User: My binder covers a mostly hydrophobic sheet, its polar rim and a neighbouring helix on 3-hydroxyacyl-CoA dehydrogenase from Cryobacterium.

Target: MPSPGSSESNAQALRRERIEDDEFFGPQPSTLAELPDPEPLLRALAICAFEVIAGVRQIEHLASWVTDDVYAHLRVRASIAARARAVTGQVADRPRLAIGHVTQVKRDAGGLDAVVVVCERHRSYAVAICLEGMDRRWRASVLVVL

Starting minibinder, 69 residues: MTPEERKAELLEIVKQYLANKRERGEPLTPRERRARRVTWKVITGKFNGLSPEEQDRLADQYDREYGIQ

Predicted starting complex, target first:
Amino acid sequence: MPSPGSSESNAQALRRERIEDDEFFGPQPSTLAELPDPEPLLRALAICAFEVIAGVRQIEHLASWVTDDVYAHLRVRASIAARARAVTGQVADRPRLAIGHVTQVKRDAGGLDAVVVVCERHRSYAVAICLEGMDRRWRASVLVVL
Amino acid sequence: MTPEERKAELLEIVKQYLANKRERGEPLTPRERRARRVTWKVITGKFNGLSPEEQDRLADQYDREYGIQ
């Protein structure tokens, strides 16, 4: 069924106003030209994810930069890590992290996919990140530490 | 580091992570499968222009090629 929801003939005044209100006040997709250089955000998200899991950064600092799904998952990851620390008698300690490199690929449909290599001590991690442009800002729809 | 060296490093990190999951008998979660696909997109650069179904098939092909399953 081709895009029947875009038909103007079935738009009621109230229904049209609801659609316009959602477009005005709801999330709005952005083009790459409207968005800032993503690399500083990619680096920040990767470091911040580690810090939240380590218990030394408030997850609320990320709320405006990630989707609700990512936020909920990161909260669970941090909770599991906090329980593990408590079981072993460890306290939260700030990880010593360095960014190894950032690699990104723009998507045809907008947004981008990236991997950030993060080094801690003698181990390297890959942080998979997908960014979506919404409301003239980047927001992570995927943020997974591998 | 050259782009090729970066991609080789990424491949090794991902291979080790997934090999550890396999050794422990732990299946990939949906979130981990999505992350795996992202890493293949970044490592290869060959996923643009493909439909979601084609991307899944290509990702599965790379998994088999590199013995990640």

How do they fit together?

Reply: The binder lays its first two helices across the sheet, and a loop reaches the rim. All structures and binding outcomes here are computed, not measured.

User: Does the Val42→His variant bind less well than the starting design?

Reply: No, it is predicted to bind just as well. Valine, on the binder's second helix, rests against target Thr103, Ala114 and Val115. Histidine keeps these contacts and hydrogen-bonds to the target's Thr103 and Asp113 backbone, though losses elsewhere may offset that. The start remains the running best.

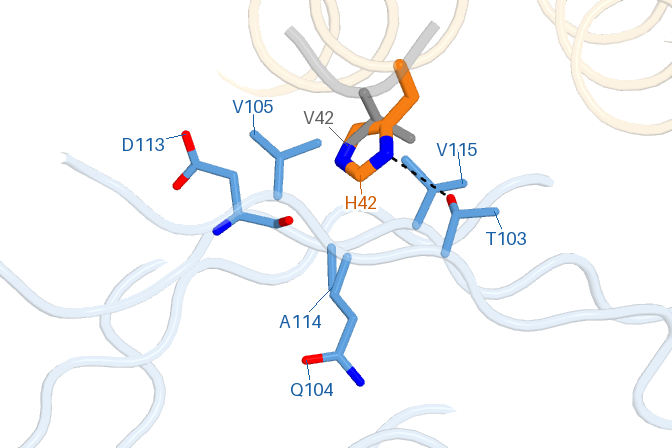
Val42→His near target Thr103, Asp113 and Val115, with the old side chain gray, the new orange and target residues blue. Here and below, any dashes link polar atoms that lie close in one sampled model; the text follows the consensus of the predictions, so the two can differ.

User: How does Val42→Ala look for binding?

Reply: Unremarkable, with predicted binding unchanged. Alanine loses target Ala114 but still reaches Thr103 and Val115, which may be enough. Valine stays.

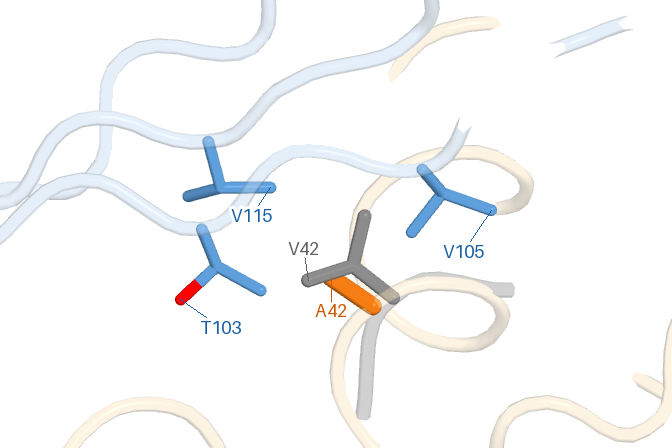
Val42→Ala near target Thr103 and Val115, with the old binder overlaid on the new pose.

User: I need a binder at least as good as the running best. Does Gly49→Asn clear that bar?

Reply: Yes, it is a predicted match, though ties aren't carried forward. This loop position loses its backbone hydrogen bond to target Asp108, and binder Asn48 loses its contacts too, suggesting that the loop contributes little.

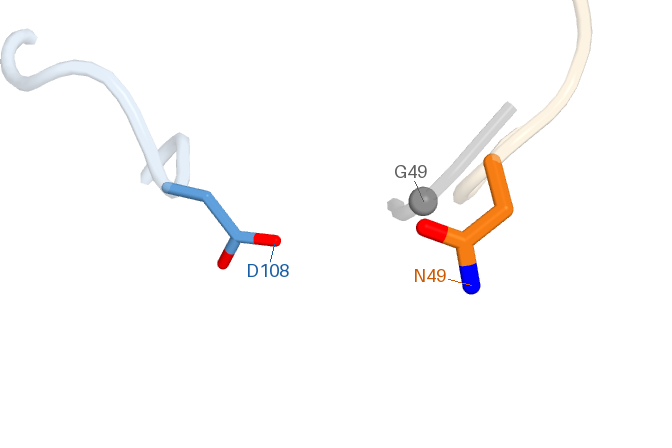
Gly49→Asn beside target Asp108.

User: Say whether Leu10→Trp, Thr39→His and Asn48→Glu together raise binding.

Reply: They don't; they lower predicted binding. On the first helix, leucine nestles against target His101, Val115 and Val117, whereas bulky tryptophan only grazes Val115. Binder His39 reaches more of the sheet than threonine does, but Glu48 brings a negative charge near target Asp108. Poor fit or repulsion could be responsible.

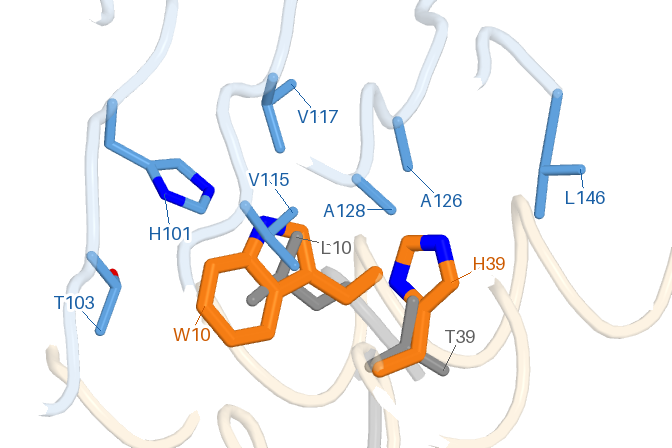
Leu10→Trp and Thr39→His over target His101, Val115 and Ala128.

User: Can I order Glu9→Leu without worrying about losing binding?

Reply: Yes, binding is expected to hold steady. This first-helix glutamate hydrogen-bonds to target His101, while leucine merely brushes target Val117 and Ser124. That bond appears dispensable.

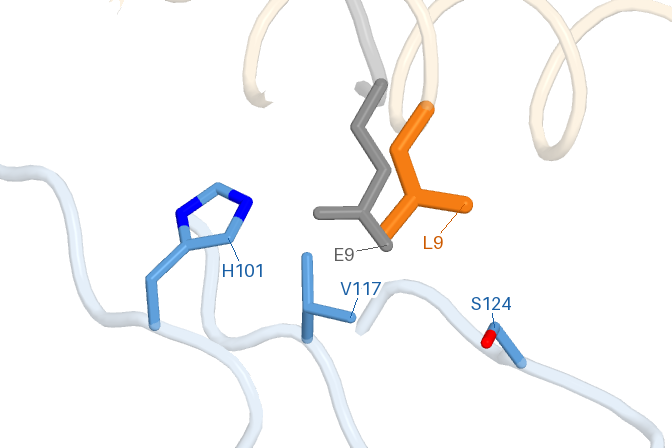
Glu9→Leu near target His101, Val117 and Ser124.

User: Does the variant with Leu10→His and Ile13→Val bind less well than the running best?

Reply: Yes, far less well in the prediction. Position 10 loses target His101 and sets a polar ring against Val115 and Val117, while the shorter side chain at binder position 13 no longer reaches target Val117. The first helix probably needs to cover this greasy patch, though neither mutation is tested alone.

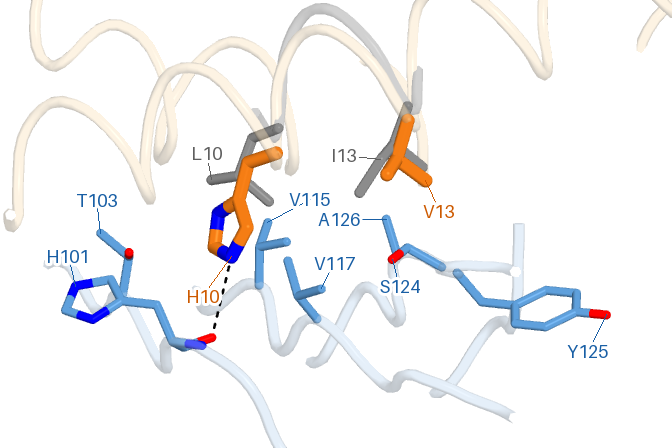
Leu10→His and Ile13→Val over target Val115, Val117 and Tyr125.

User: How does Tyr17→Trp with Arg31→Gln look?

Reply: Promising: modelled binding improves, making this the running best. Either ring at position 17 leans on target Leu146. On the second helix, arginine forms a salt bridge with target Asp69 and a hydrogen bond with His73. Glutamine lies against both and instead hydrogen-bonds to the target backbone at Ser141 and Leu143. An amide suits exposed backbone because it both donates and accepts hydrogen bonds, but the credit belongs to the pair.

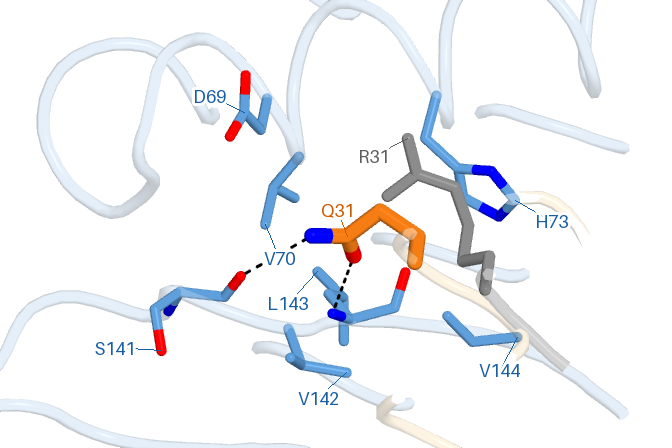
Arg31→Gln among target Asp69, His73, Ser141 and Leu143.

User: Is Val38→Phe at least as good as that running best?

Reply: Yes, it matches it in predicted binding. This second-helix valine touches target Asp113 and Ala128, and phenylalanine extends to Ile129, Cys130 and Val142. Binder Arg34 loses a hydrogen bond to target Ser141, possibly cancelling any benefit.

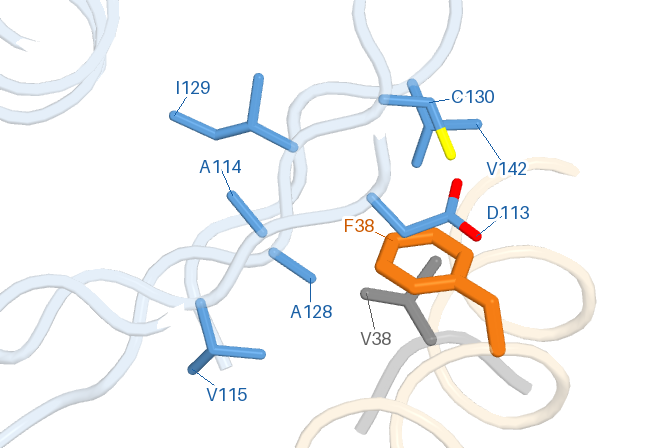
Val38→Phe over target Ala128, Cys130 and Val142.

User: Say whether Lys41→Arg with Gly49→Asn raises binding.

Reply: It doesn't; computed binding is flat. On the second helix, arginine keeps lysine's salt bridge to target Asp113 and adds hydrogen bonds to the target backbone at Val105 and Lys106, with no evident reward. Position 49 only skims target Asp108 either way.

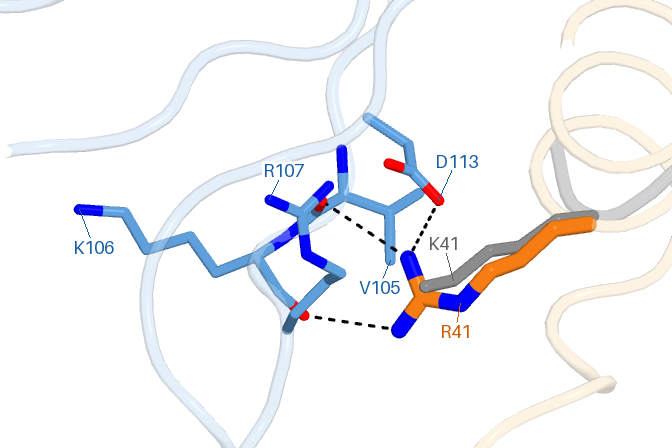
Lys41→Arg beside target Val105, Lys106 and Asp113.

User: Can I order Leu10→Tyr with Val38→Phe without losing binding?

Reply: No, binding is predicted to drop. Tyrosine retains target Val115, adds Val117 and hydrogen-bonds to Thr103, while phenylalanine again spreads across the sheet. Since Val38→Phe alone is neutral, suspicion falls on tyrosine or the combination. The added contacts don't explain the drop, but a large ring may sit poorly at position 10.

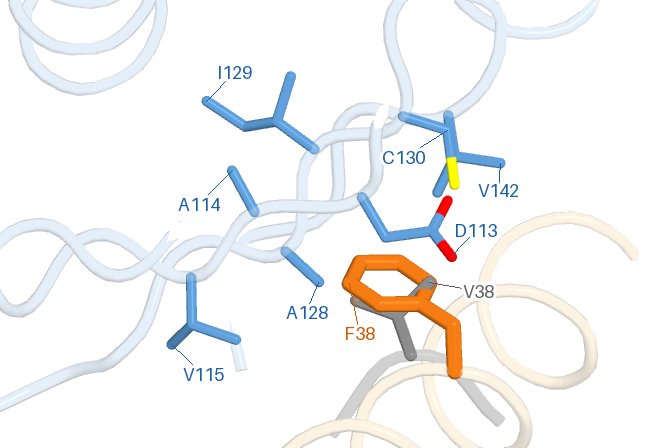
Val38→Phe near target Asp113, Ala128 and Cys130.

User: Does the Met1→Leu variant bind less well than the running best?

Reply: No, just as well by prediction. Both side chains sit at the binder's tip and scarcely reach target His101, so the interface changes little.

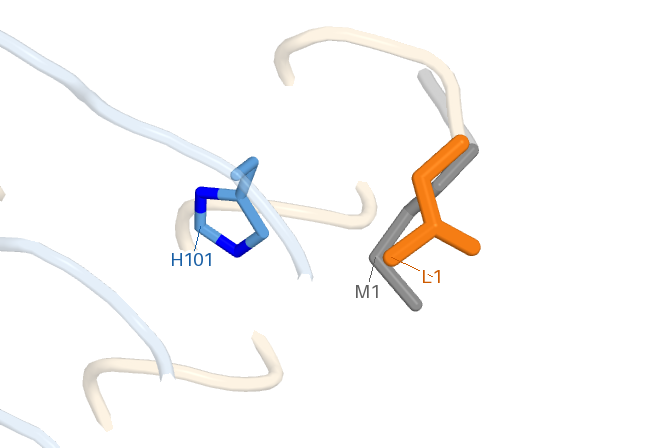
Met1→Leu near target His101.

User: How does Asp63→Glu look for binding?

Reply: Promising: predicted binding improves, and the mutation joins the running best. Neither residue at this third-helix position makes lasting contact with the target, so contacts don't explain it. Glutamate generally favors helices more than aspartate does and might steady the fold.

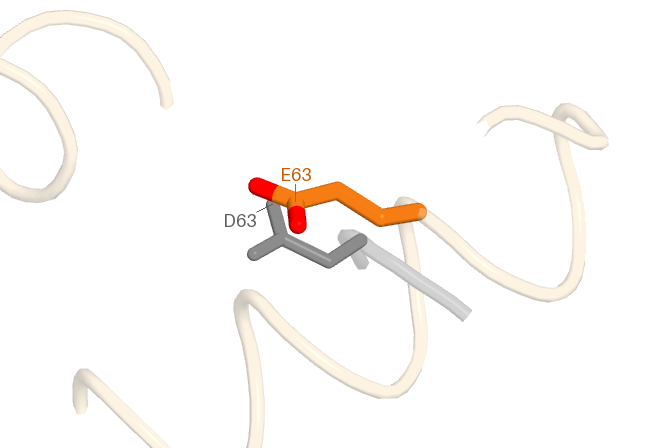
Asp63→Glu, with no target residue close enough to draw.

User: Does combining Val14→Tyr, Arg34→Lys and Lys41→Asn at least equal the running best?

Reply: Yes, and it is predicted to surpass it, so all three carry forward. Position 34 stays against target Val142 but trades hydrogen bonds with Ser141 for a salt bridge with Asp69. Position 41 exchanges its salt bridge to target Asp113 for a hydrogen bond and sheds a positive charge near target Arg107. Position 14 still only grazes target Leu146. Better charge placement is a plausible reason, though no mutation is isolated.

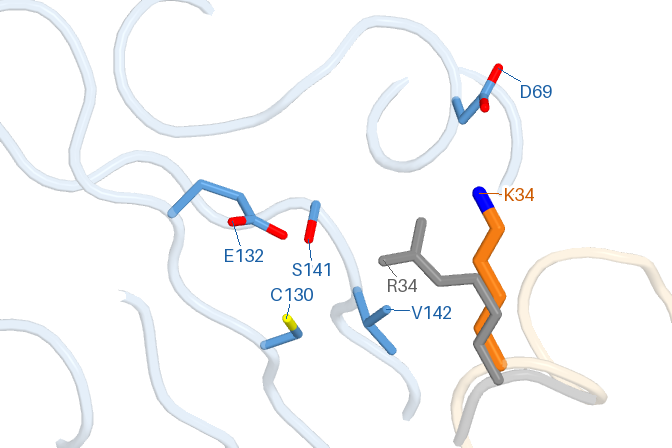
Arg34→Lys among target Asp69, Ser141 and Val142.

User: Say whether Ile13→Met, Gln31→Glu and Lys34→Asn raise binding.

Reply: They don't; modelled binding is level. Methionine adds contact with target Val117. Binder Glu31 loses the backbone hydrogen bonds and puts a like charge near target Asp69, while binder Asn34 gives up the salt bridge. Either methionine compensates, or those polar contacts matter less than they seem to.

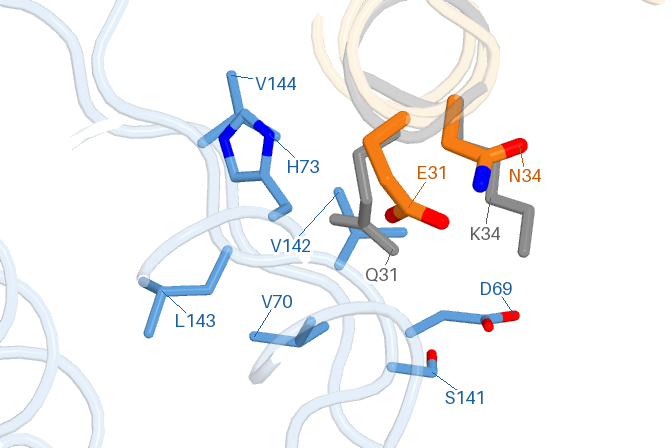
Gln31→Glu and Lys34→Asn near target Asp69, His73 and Val142.

User: Can I order Val38→Thr without worrying about binding?

Reply: Yes, binding is predicted to hold. Threonine resembles valine in shape and keeps target Asp113 and Ala128 while losing Val142. A hydroxyl seems acceptable at this partly polar spot.

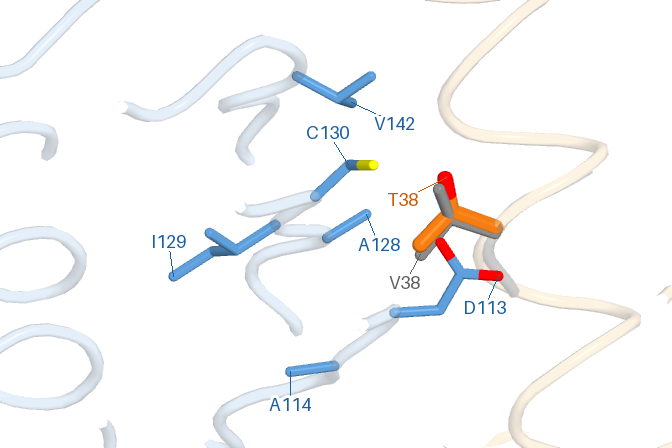
Val38→Thr near target Asp113, Ala128 and Val142.

User: Does the Asn41→His variant bind less well than the running best?

Reply: No, computed binding is about equal. Asparagine's hydrogen bond to target Asp113 gives way to one with the Lys106 backbone, and the ring rests on target Val105 and Asp113. The rim apparently accepts several polar arrangements.

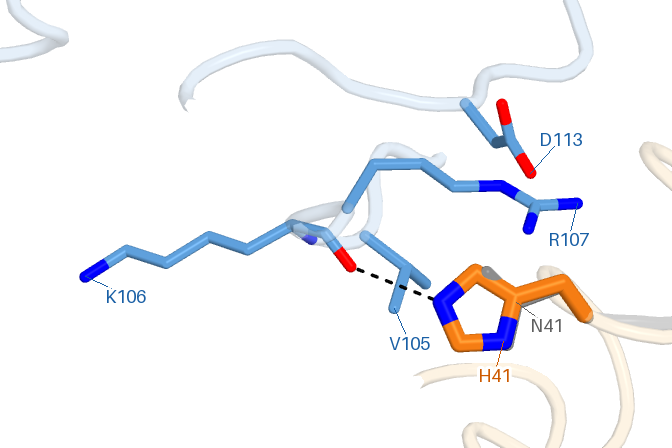
Asn41→His beside target Val105, Lys106 and Asp113.

User: How do Arg6→Gln, Leu10→Ile and Gln16→Arg look together?

Reply: Unremarkable, with no predicted change. Position 6 stays on target His101. Isoleucine keeps target Val115 and adds His101 and Thr103, consistent with an aliphatic preference at position 10. Binder Arg16 gains a hydrogen bond to the target's Ser124 backbone but approaches its positive Arg123, so effects may cancel.

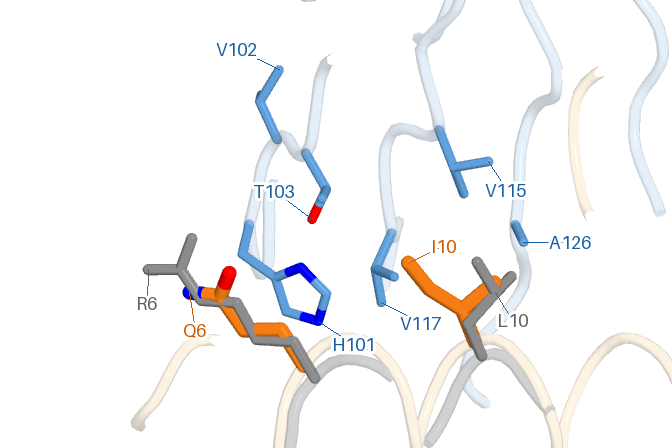
Leu10→Ile and Arg6→Gln over target His101, Thr103 and Val115.

User: Does Val38→Ile with Asn41→His meet the bar of the running best?

Reply: Yes, it is expected to match it, without replacing it. Isoleucine adds target Cys130, and histidine again bonds to the target's Lys106 backbone. Binder Lys34 loses its salt bridge to target Asp69, perhaps offsetting those gains.

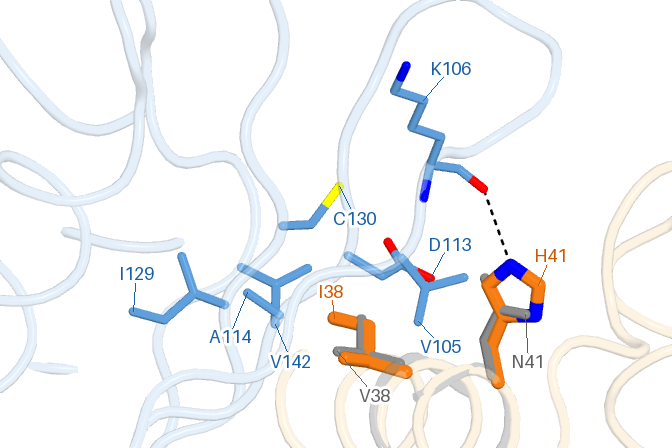
Val38→Ile and Asn41→His near target Lys106, Asp113 and Cys130.

User: Which variant is best overall?

Reply: The one carrying Val14→Tyr, Tyr17→Trp, Arg31→Gln, Arg34→Lys, Lys41→Asn and Asp63→Glu. It is predicted to bind far better than the start, with a confidently modelled interface.

Its sequence: MTPEERKAELLEIYKQWLANKRERGEPLTPQERKARRVTWNVITGKFNGLSPEEQDRLADQYEREYGIQ

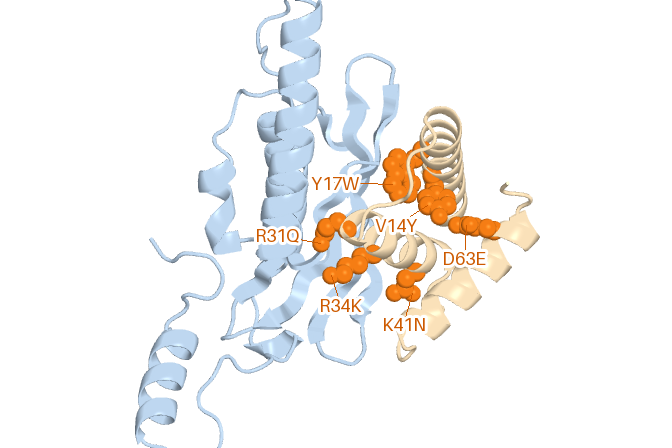
The final complex, with the target pale blue, the binder pale orange and side chains that differ from the start as orange spheres.

User: What does this target want from a binder?

Reply: The predictions favor hydrophobic cover for the sheet. On the first helix, that means leucine or isoleucine at position 10 over target Val115, isoleucine or methionine at 13 beside target Tyr125, and an aromatic ring at 17 against target Leu146. Binder Ala35, Val38 and Val42 continue the cover, though 38 and 42 accept varied side chains and extra bulk earns nothing there.

Around the edges, they favor glutamine at 31 facing the target backbone, lysine at 34 near target Asp69, and a neutral polar residue at 41 near target Asp113 and Arg107, although these gains all come from combined mutations. Away from the interface, they prefer glutamate at 63.

The main thing to avoid is a ring at binder position 10. Every variant with one also carries other mutations, but all lose predicted binding, most severely the one pairing histidine there with valine at 13.